# A nanobody against a Thermococcus DUF4268 protein

The site on this DUF4268 domain-containing protein from Thermococcus piezophilus posed a problem of mixed chemistry. Aromatic and aliphatic side chains lay among charges of both signs and exposed backbone, so a binder had to cover nonpolar surface without stranding polar groups.

Target sequence: MKTLSINNVFSREEEFSDWLVENIEVLGEKIGIELEDIKREYQIGNYFVDILARDTNSGARVIIENQFGKTNHDHLGKILTYASGANAKIMVWIAEKFSDEHKQALNWLNENTRQDIGFFGLEVKAVRIGSSPYAMDFDVVVMPNQWQKN

Starting nanobody: QVQLVESGGGSVQAGGSLRLSCAASGSVDDILHYGWFRQAPGKEREGVAALNVVVGSTYYADSVKGRFTVSLDNAKNTVYLQMNSLKPEDTALYYCAATDERVDSYLDPNDYKYWGQGTQVTVSA

This is the structural model for those sequences.
Amino acid sequence: MKTLSINNVFSREEEFSDWLVENIEVLGEKIGIELEDIKREYQIGNYFVDILARDTNSGARVIIENQFGKTNHDHLGKILTYASGANAKIMVWIAEKFSDEHKQALNWLNENTRQDIGFFGLEVKAVRIGSSPYAMDFDVVVMPNQWQKN
Amino acid sequence: QVQLVESGGGSVQAGGSLRLSCAASGSVDDILHYGWFRQAPGKEREGVAALNVVVGSTYYADSVKGRFTVSLDNAKNTVYLQMNSLKPEDTALYYCAATDERVDSYLDPNDYKYWGQGTQVTVSA
Repeated sequence: MKTLSINNVFSREEEFSDWLVENIEVLGEKIGIELEDIKREYQIGNYFVDILARDTNSGARVIIENQFGKTNHDHLGKILTYASGANAKIMVWIAEKFSDEHKQALNWLNENTRQDIGFFGLEVKAVRIGSSPYAMDFDVVVMPNQWQKN
Repeated sequence: QVQLVESGGGSVQAGGSLRLSCAASGSVDDILHYGWFRQAPGKEREGVAALNVVVGSTYYADSVKGRFTVSLDNAKNTVYLQMNSLKPEDTALYYCAATDERVDSYLDPNDYKYWGQGTQVTVSA
């Protein structure tokens, strides 16, 4: 199995965000949520959320923040700020690699917030097996306690 | 390690259509991007259309948007350029290109590593 980081697939983070919106079903299947009403660059005050969506089952708002590279404090801060601004219940953080500290932070948030609040952490890469074409692959590395890994 | 062979060029009247093909061989499993480029006499080579192999995204020069479509047949390792509503300004030598490396600009010829010999397209008024 060969892997390729997504910053080698896309020249810009916006291209990845655009691809994700067009292929949101792939993300939805991985986290067990049917997503609808997708909006790019949704304005909240002076900030713009990469992707805003809605869980069809609960009607809850979902924010999706993605990045190239390894997780950092700035993105964690963005996720919390945008969640409160959008009154979101589900937060999805997508990165190429999660630090152990950021996995622990999301796990702590899942344990210490209300039952209707959920944080997902996903690692993304392109994957090839043998001579197959590369395909996008998501790995759930953090999920709320009530969700099942698929 | 990658060889690219274009075909499908020819002469057509304005408003007509042509379909270019580019057969790729060699280390094709490693290709990340295909591109179509063109060069008219006395002009610099310019990007026309490109395709990201991993995710299937396509990119077009403003001058061809809505008229040209790039596609890939993975089973045949063949890239196509469907050219509709052709104009005399589209007259050029058309090149297929590929790379196994990251690109900064999908339509910049300097980002592409492998090149075909070109196929001539001539559009008469």

All structures and binding effects here were computed, and confirming them would take experiments. Numbering ran sequentially along each chain, without an antibody scheme. Every swap was made in the binder, and each design was compared with the reference, the best design up to that point.

## CDR3 and the target's N-terminal segment

R102L replaced a CDR3 arginine that hydrogen-bonded to the backbone of target Asn7 and Ser11 and rested against Asn8. The predicted interaction suffered badly. No reliable bound arrangement emerged, possibly because a leucine side chain cannot donate hydrogen bonds.

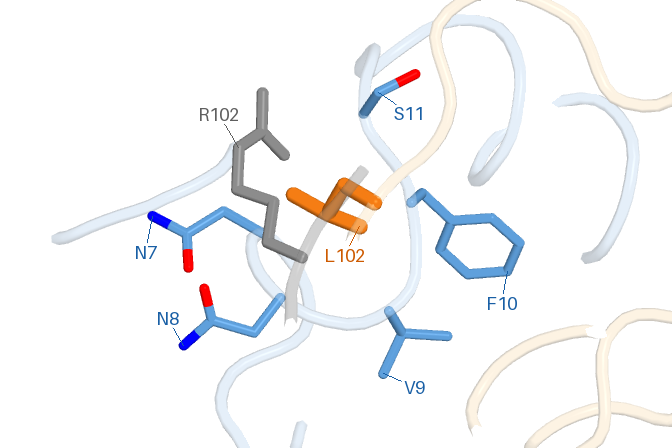
R102L, with the old side chain in gray, the new one in orange, and target Asn7 through Ser11 in blue. The close-ups each come from a single predicted structure, whose polar contacts are dashed; the text goes by what most predictions agree on, which may be fewer bonds.

## The three loops across the site

The next design combined D29I in CDR1, N52L in CDR2 and D104Y in CDR3. Asp29 had touched target Ser131 and made a backbone hydrogen bond to Arg128, Asn52 had bonded to the backbone of target Val9, and Asp104 had grazed target Ser11. The modelled complex appeared more stable, and this design became the reference.

Ile29 kept the old contacts and added packing against target Arg128, Leu52 settled on target Phe10, and Tyr104 stayed peripheral. Binder His33 gained a hydrogen bond to the backbone of target Asn8, and binder Val55 and Tyr59 reached target Val9 and Glu15, respectively, while Arg102 lost its bond to target Ser11. Better nonpolar coverage was a plausible cause, but no single swap could be credited.

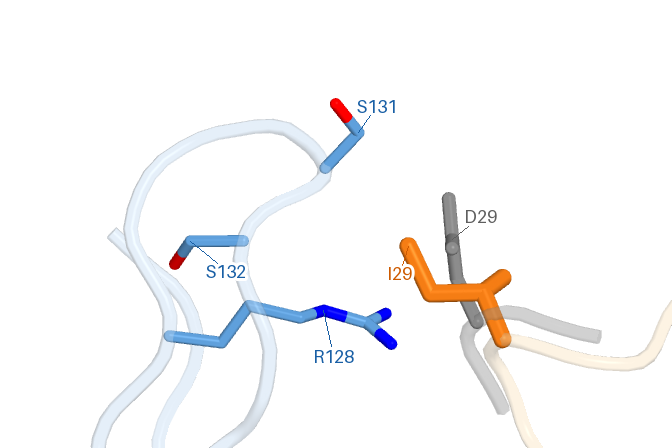
D29I beside target Arg128, Ser131 and Ser132.

Y59D exchanged the CDR2 tyrosine lying against target Glu15 for aspartate. The swap appeared to impair predicted binding. Asp59 found no lasting partner, and binder Val103 lost its backbone hydrogen bond to target Ser11. Removing the ring and placing an acid near a glutamate probably both contributed.

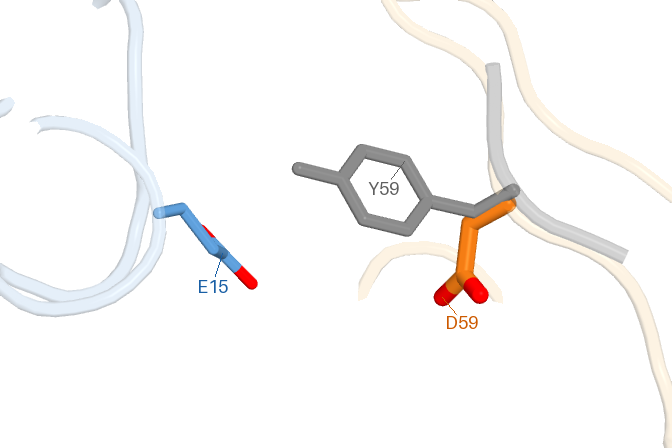
Y59D beside target Glu15.

V103N changed the CDR3 valine whose backbone bonded to target Ser11. With this swap, the nanobody was expected to bind worse. Asn103 kept that bond and binder Arg102 regained its own to target Ser11, so the contacts did not explain the decline.

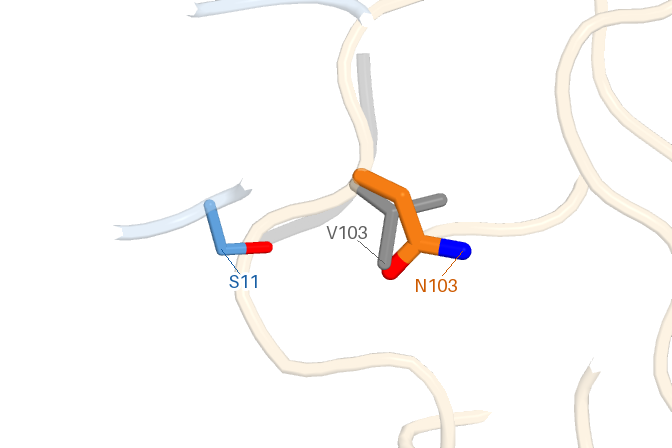
V103N beside target Ser11.

H33Y, V55I and S105D altered one position in each loop. His33 had bonded to the backbone of target Asn8, Val55 had nestled among target Val9, Phe10, Trp19 and Met136, and Ser105 had skimmed target Ser11. The variant was predicted to bind far worse and could not be placed reliably. Crowding at 33 or 55 was possible, as was an unwelcome charge at 105, but these could not be separated.

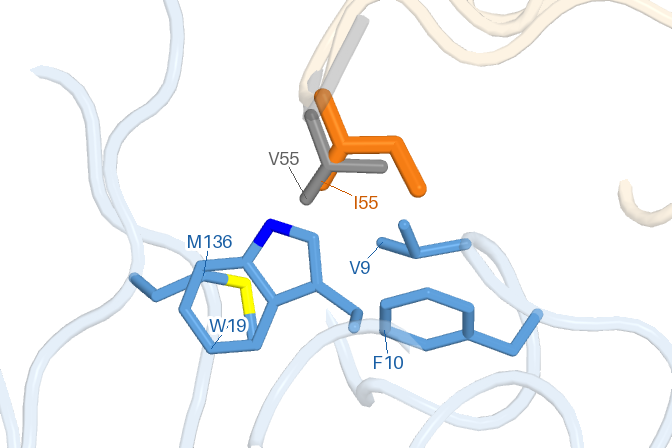
V55I among target Val9, Phe10, Trp19 and Met136.

## Around target Glu15 and Phe10

Y106R replaced a CDR3 tyrosine that lay against target Ser11 and Glu15, hydrogen-bonding to both, the former through the serine's backbone. The computed effect was favorable, and the swap was carried forward. Arg106 packed against target Glu15 and formed a salt bridge with it. That pairing may have outweighed a close approach to the positive target Arg12 and the loss of the bond from binder Val103 to target Ser11.

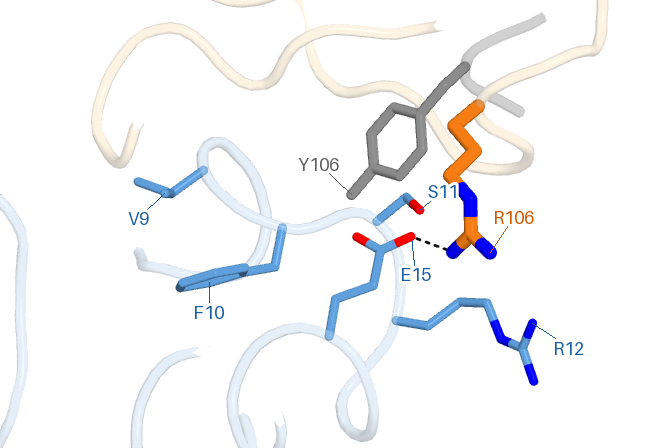
Y106R with target Ser11, Arg12 and Glu15.

Y59D was then made in this new reference, where Tyr59 still leaned on target Glu15. The modelled interaction suffered severely. Asp59 again held no steady contact. Binder Arg106 moved away from target Arg12 but lost its packing on Glu15, and binder Arg102 gained a backbone bond to target Asn8. The repeated decline suggested that an acid was a poor substitute for the ring here.

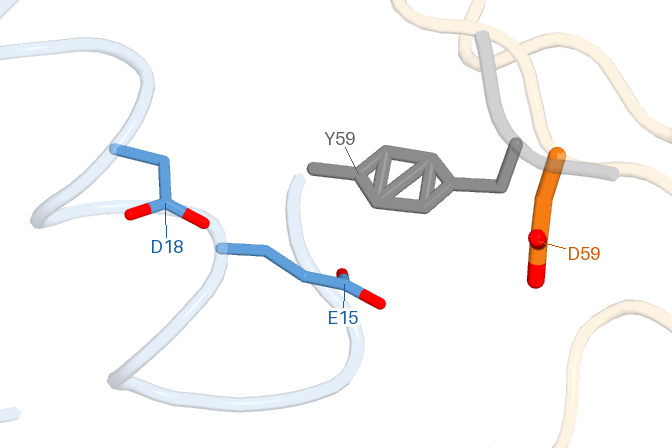
Y59D near target Glu15 and Asp18.

L52F, V55I and Y59I came together in CDR2, where Leu52 had touched target Phe10, Val55 the nonpolar cluster around target Trp19, and Tyr59 target Glu15. The computed complex appeared much less stable than the reference, with no trustworthy geometry. The reshaped loop may no longer have fitted, though the responsible swap was unknown.

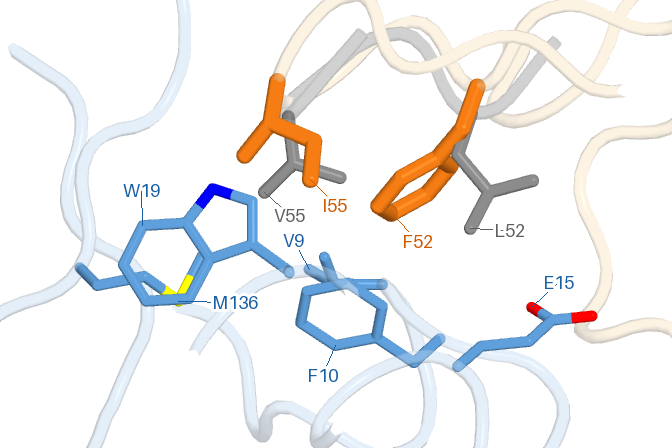
V55I and L52F with target Val9, Phe10, Glu15, Trp19 and Met136.

L52Y alone replaced the leucine resting on target Phe10. It appeared to impair predicted binding greatly. Tyr52 hydrogen-bonded to target Ser11 and Glu15 and lay against the latter, but left Phe10, while binder Arg106 lost its packing on that glutamate. The new polar bonds apparently did not repay the lost nonpolar contact.

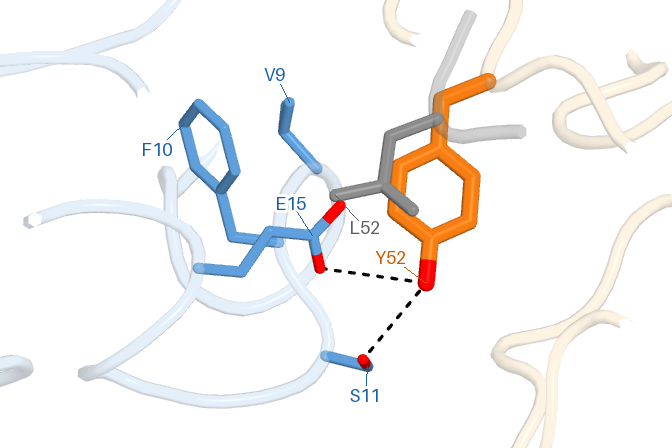
L52Y with target Val9, Phe10, Ser11 and Glu15.

## Along the target from Leu4 to Asp18

L52N, R102V and V103P were combined next. Leu52 had covered target Phe10, Arg102 had lain along target Asn7 and Asn8 with a bond to the Asn7 backbone, and Val103 had only brushed target Ser11. With these swaps, much weaker binding was expected. No dependable pose was found, and lost packing, a lost hydrogen bond or proline's backbone constraint could each have contributed.

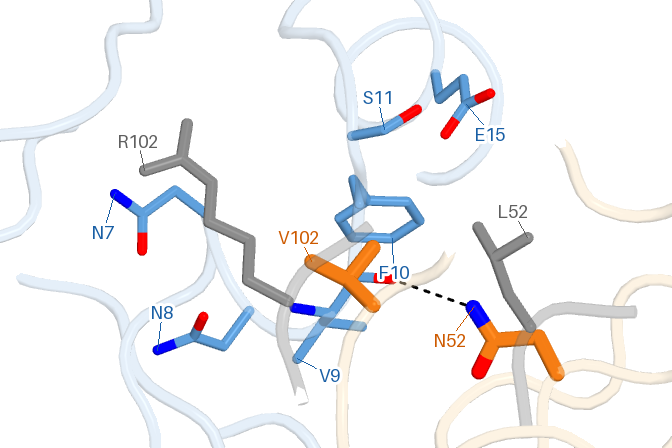
R102V and L52N with target Asn7 through Ser11 and Glu15.

Y104S changed a CDR3 tyrosine that made only glancing contact with target Ser11. The variant was predicted to bind worse. Ser104 was just as marginal, leaving the result unexplained by contacts.

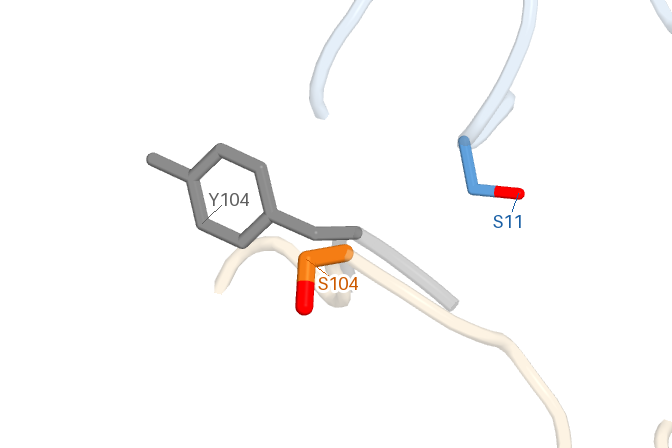
Y104S beside target Ser11.

L32Y, R102K and Y104G formed another design. Leu32 in CDR1 had packed against target Leu4 and Tyr134, Arg102 had engaged target Asn7 and Asn8, and Tyr104 had grazed target Ser11. The computed effect was strongly unfavorable, and the bound geometry was uncertain. Lysine kept the charge without arginine's flat, hydrogen-bonding head, but added bulk at 32 or flexibility at 104 could equally have been responsible.

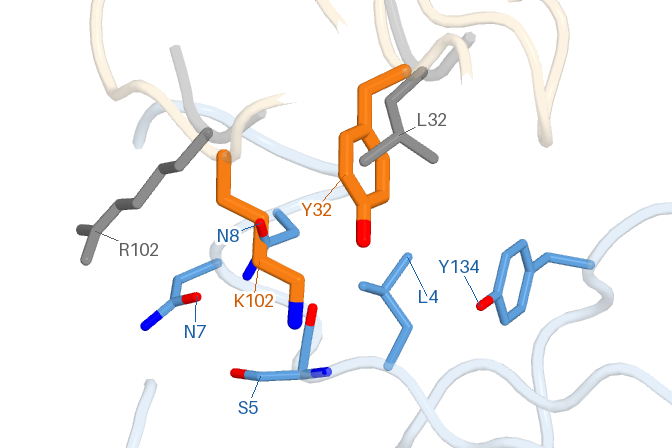
R102K and L32Y laid onto the earlier design's pose, with target Leu4, Asn7, Asn8 and Tyr134.

R106H replaced the arginine that paired with target Glu15 and sat near target Arg12. The predicted interaction was essentially unaffected, and the reference kept arginine. His106 lay against target Glu15 and hydrogen-bonded to it and to Ser11. Those bonds, with relief from like-charge repulsion, may have made up for the salt bridge. The earlier tyrosine had made similar contacts, so its poorer showing was not fully explained.

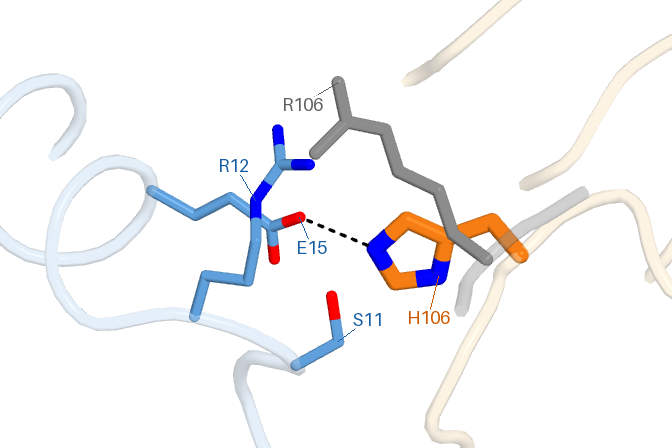
R106H with target Ser11, Arg12 and Glu15.

L107F altered a CDR3 leucine with no persistent target contact. The modelled complex appeared more stable, making this the new reference. Phe107 also stayed off the target, but binder Tyr59 gained a hydrogen bond to target Asp18. Binder Arg106 drew away from target Arg12, keeping its salt bridge to Glu15 while losing the packing there. The benefit was probably indirect, perhaps through loop positioning.

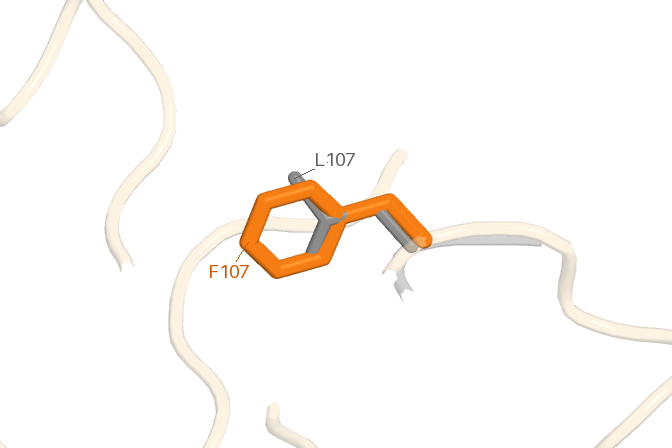
L107F, with no target residue close enough to be drawn.

## The target's strands and neighboring N-terminal segment

V54F changed the CDR2 valine that touched target Val9 and Tyr134. The swap appeared to impair modelled binding sharply. Phe54 kept both partners and reached target Ala126, Ala135 and Met136, but binder Val55 lost its contact with that methionine. Despite touching more, the ring seemed to displace its neighbor.

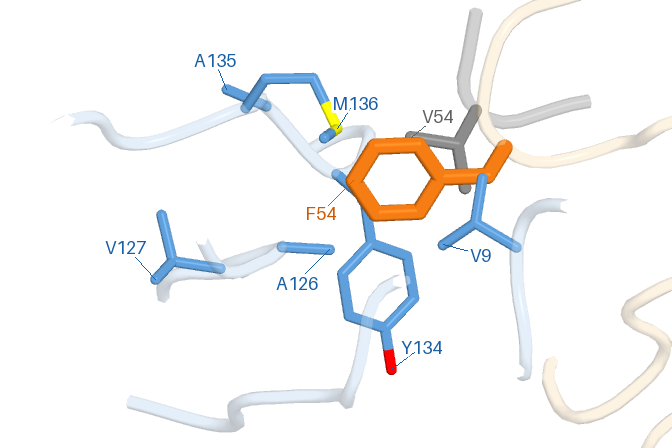
V54F among target Val9, Ala126, Tyr134, Ala135 and Met136.

R102N replaced the arginine lying along target Asn7 and Asn8. With this swap, the nanobody was expected to bind far worse, and no convincing complex emerged. Asparagine can donate hydrogen bonds but, like leucine, lacks arginine's reach and charge, suggesting that polarity alone was insufficient.

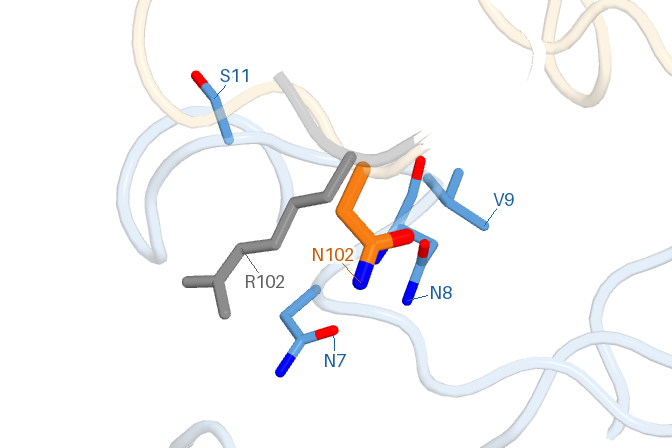
R102N laid onto the earlier design's pose, with target Asn7, Asn8, Val9 and Ser11.

I29L exchanged the CDR1 isoleucine, by then resting only on target Ser131, for its isomer. The variant was predicted to bind about as well, and isoleucine was retained. Leu29 kept that contact and made a backbone hydrogen bond to target Arg128. The position seemed to tolerate either branching pattern.

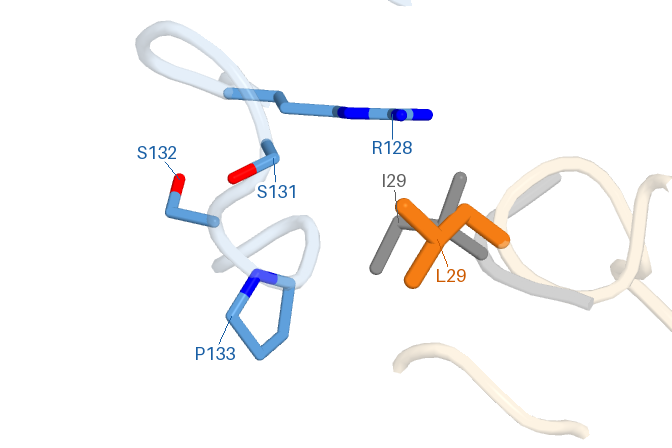
I29L beside target Arg128, Ser131, Ser132 and Pro133.

V54W put tryptophan in place of the valine against target Val9 and Tyr134. The computed effect was strongly unfavorable. Trp54 kept those contacts and reached target Arg128, but binder Asp30 lost its salt bridge to that arginine. Binder Leu32 and Val55 also parted from target Leu4 and Met136, respectively. As with phenylalanine, a large ring apparently disrupted the surrounding fit.

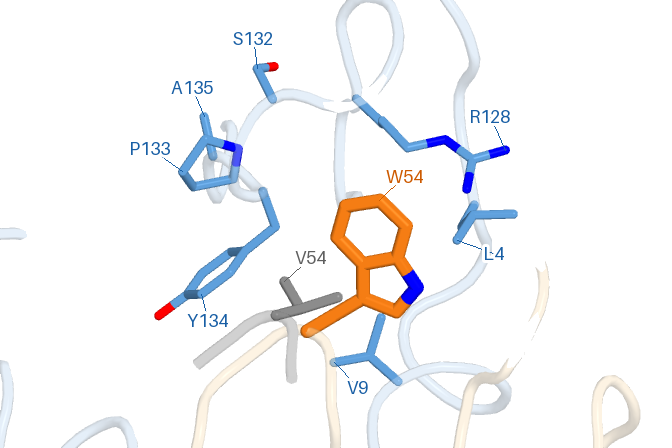
V54W with target Leu4, Val9, Arg128 and Tyr134.

## The whole interface

The best design carried D29I, N52L, D104Y, Y106R and L107F. It was predicted to bind far better than the start, with a confidently modelled interface.

Final sequence: QVQLVESGGGSVQAGGSLRLSCAASGSVIDILHYGWFRQAPGKEREGVAALLVVVGSTYYADSVKGRFTVSLDNAKNTVYLQMNSLKPEDTALYYCAATDERVYSRFDPNDYKYWGQGTQVTVSA

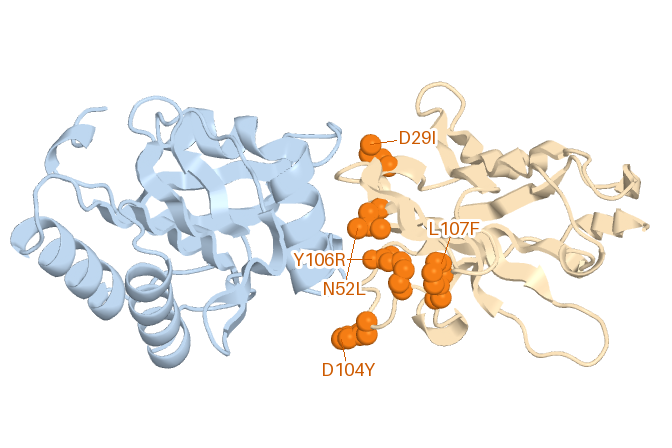
The final complex, with the target in pale blue, the binder in pale orange, and side chains that differ from the start as orange spheres.

The predictions favored a center of modestly sized aliphatic side chains: binder Leu32 on target Leu4 and Tyr134, Leu52 on target Phe10, Val54 on target Val9 and Tyr134, and Val55 in the cluster around target Trp19 and Met136. Around it, they favored designs with binder Arg102 and His33 bonding to the backbone of target Asn7 and Asn8, Asp30 paired with target Arg128, Tyr59 against target Glu15 and Asp18, and arginine or histidine at 106 facing target Glu15. Isoleucine and leucine served about equally at 29, while Tyr104 and Phe107 were preferred despite little or no direct contact.

The predictions argued against large rings at 54, tyrosine at 52, an acid at 59, asparagine at 103 and every tested replacement of Arg102. Extra contacts brought no predicted gain when they came at the expense of the nonpolar center's fit.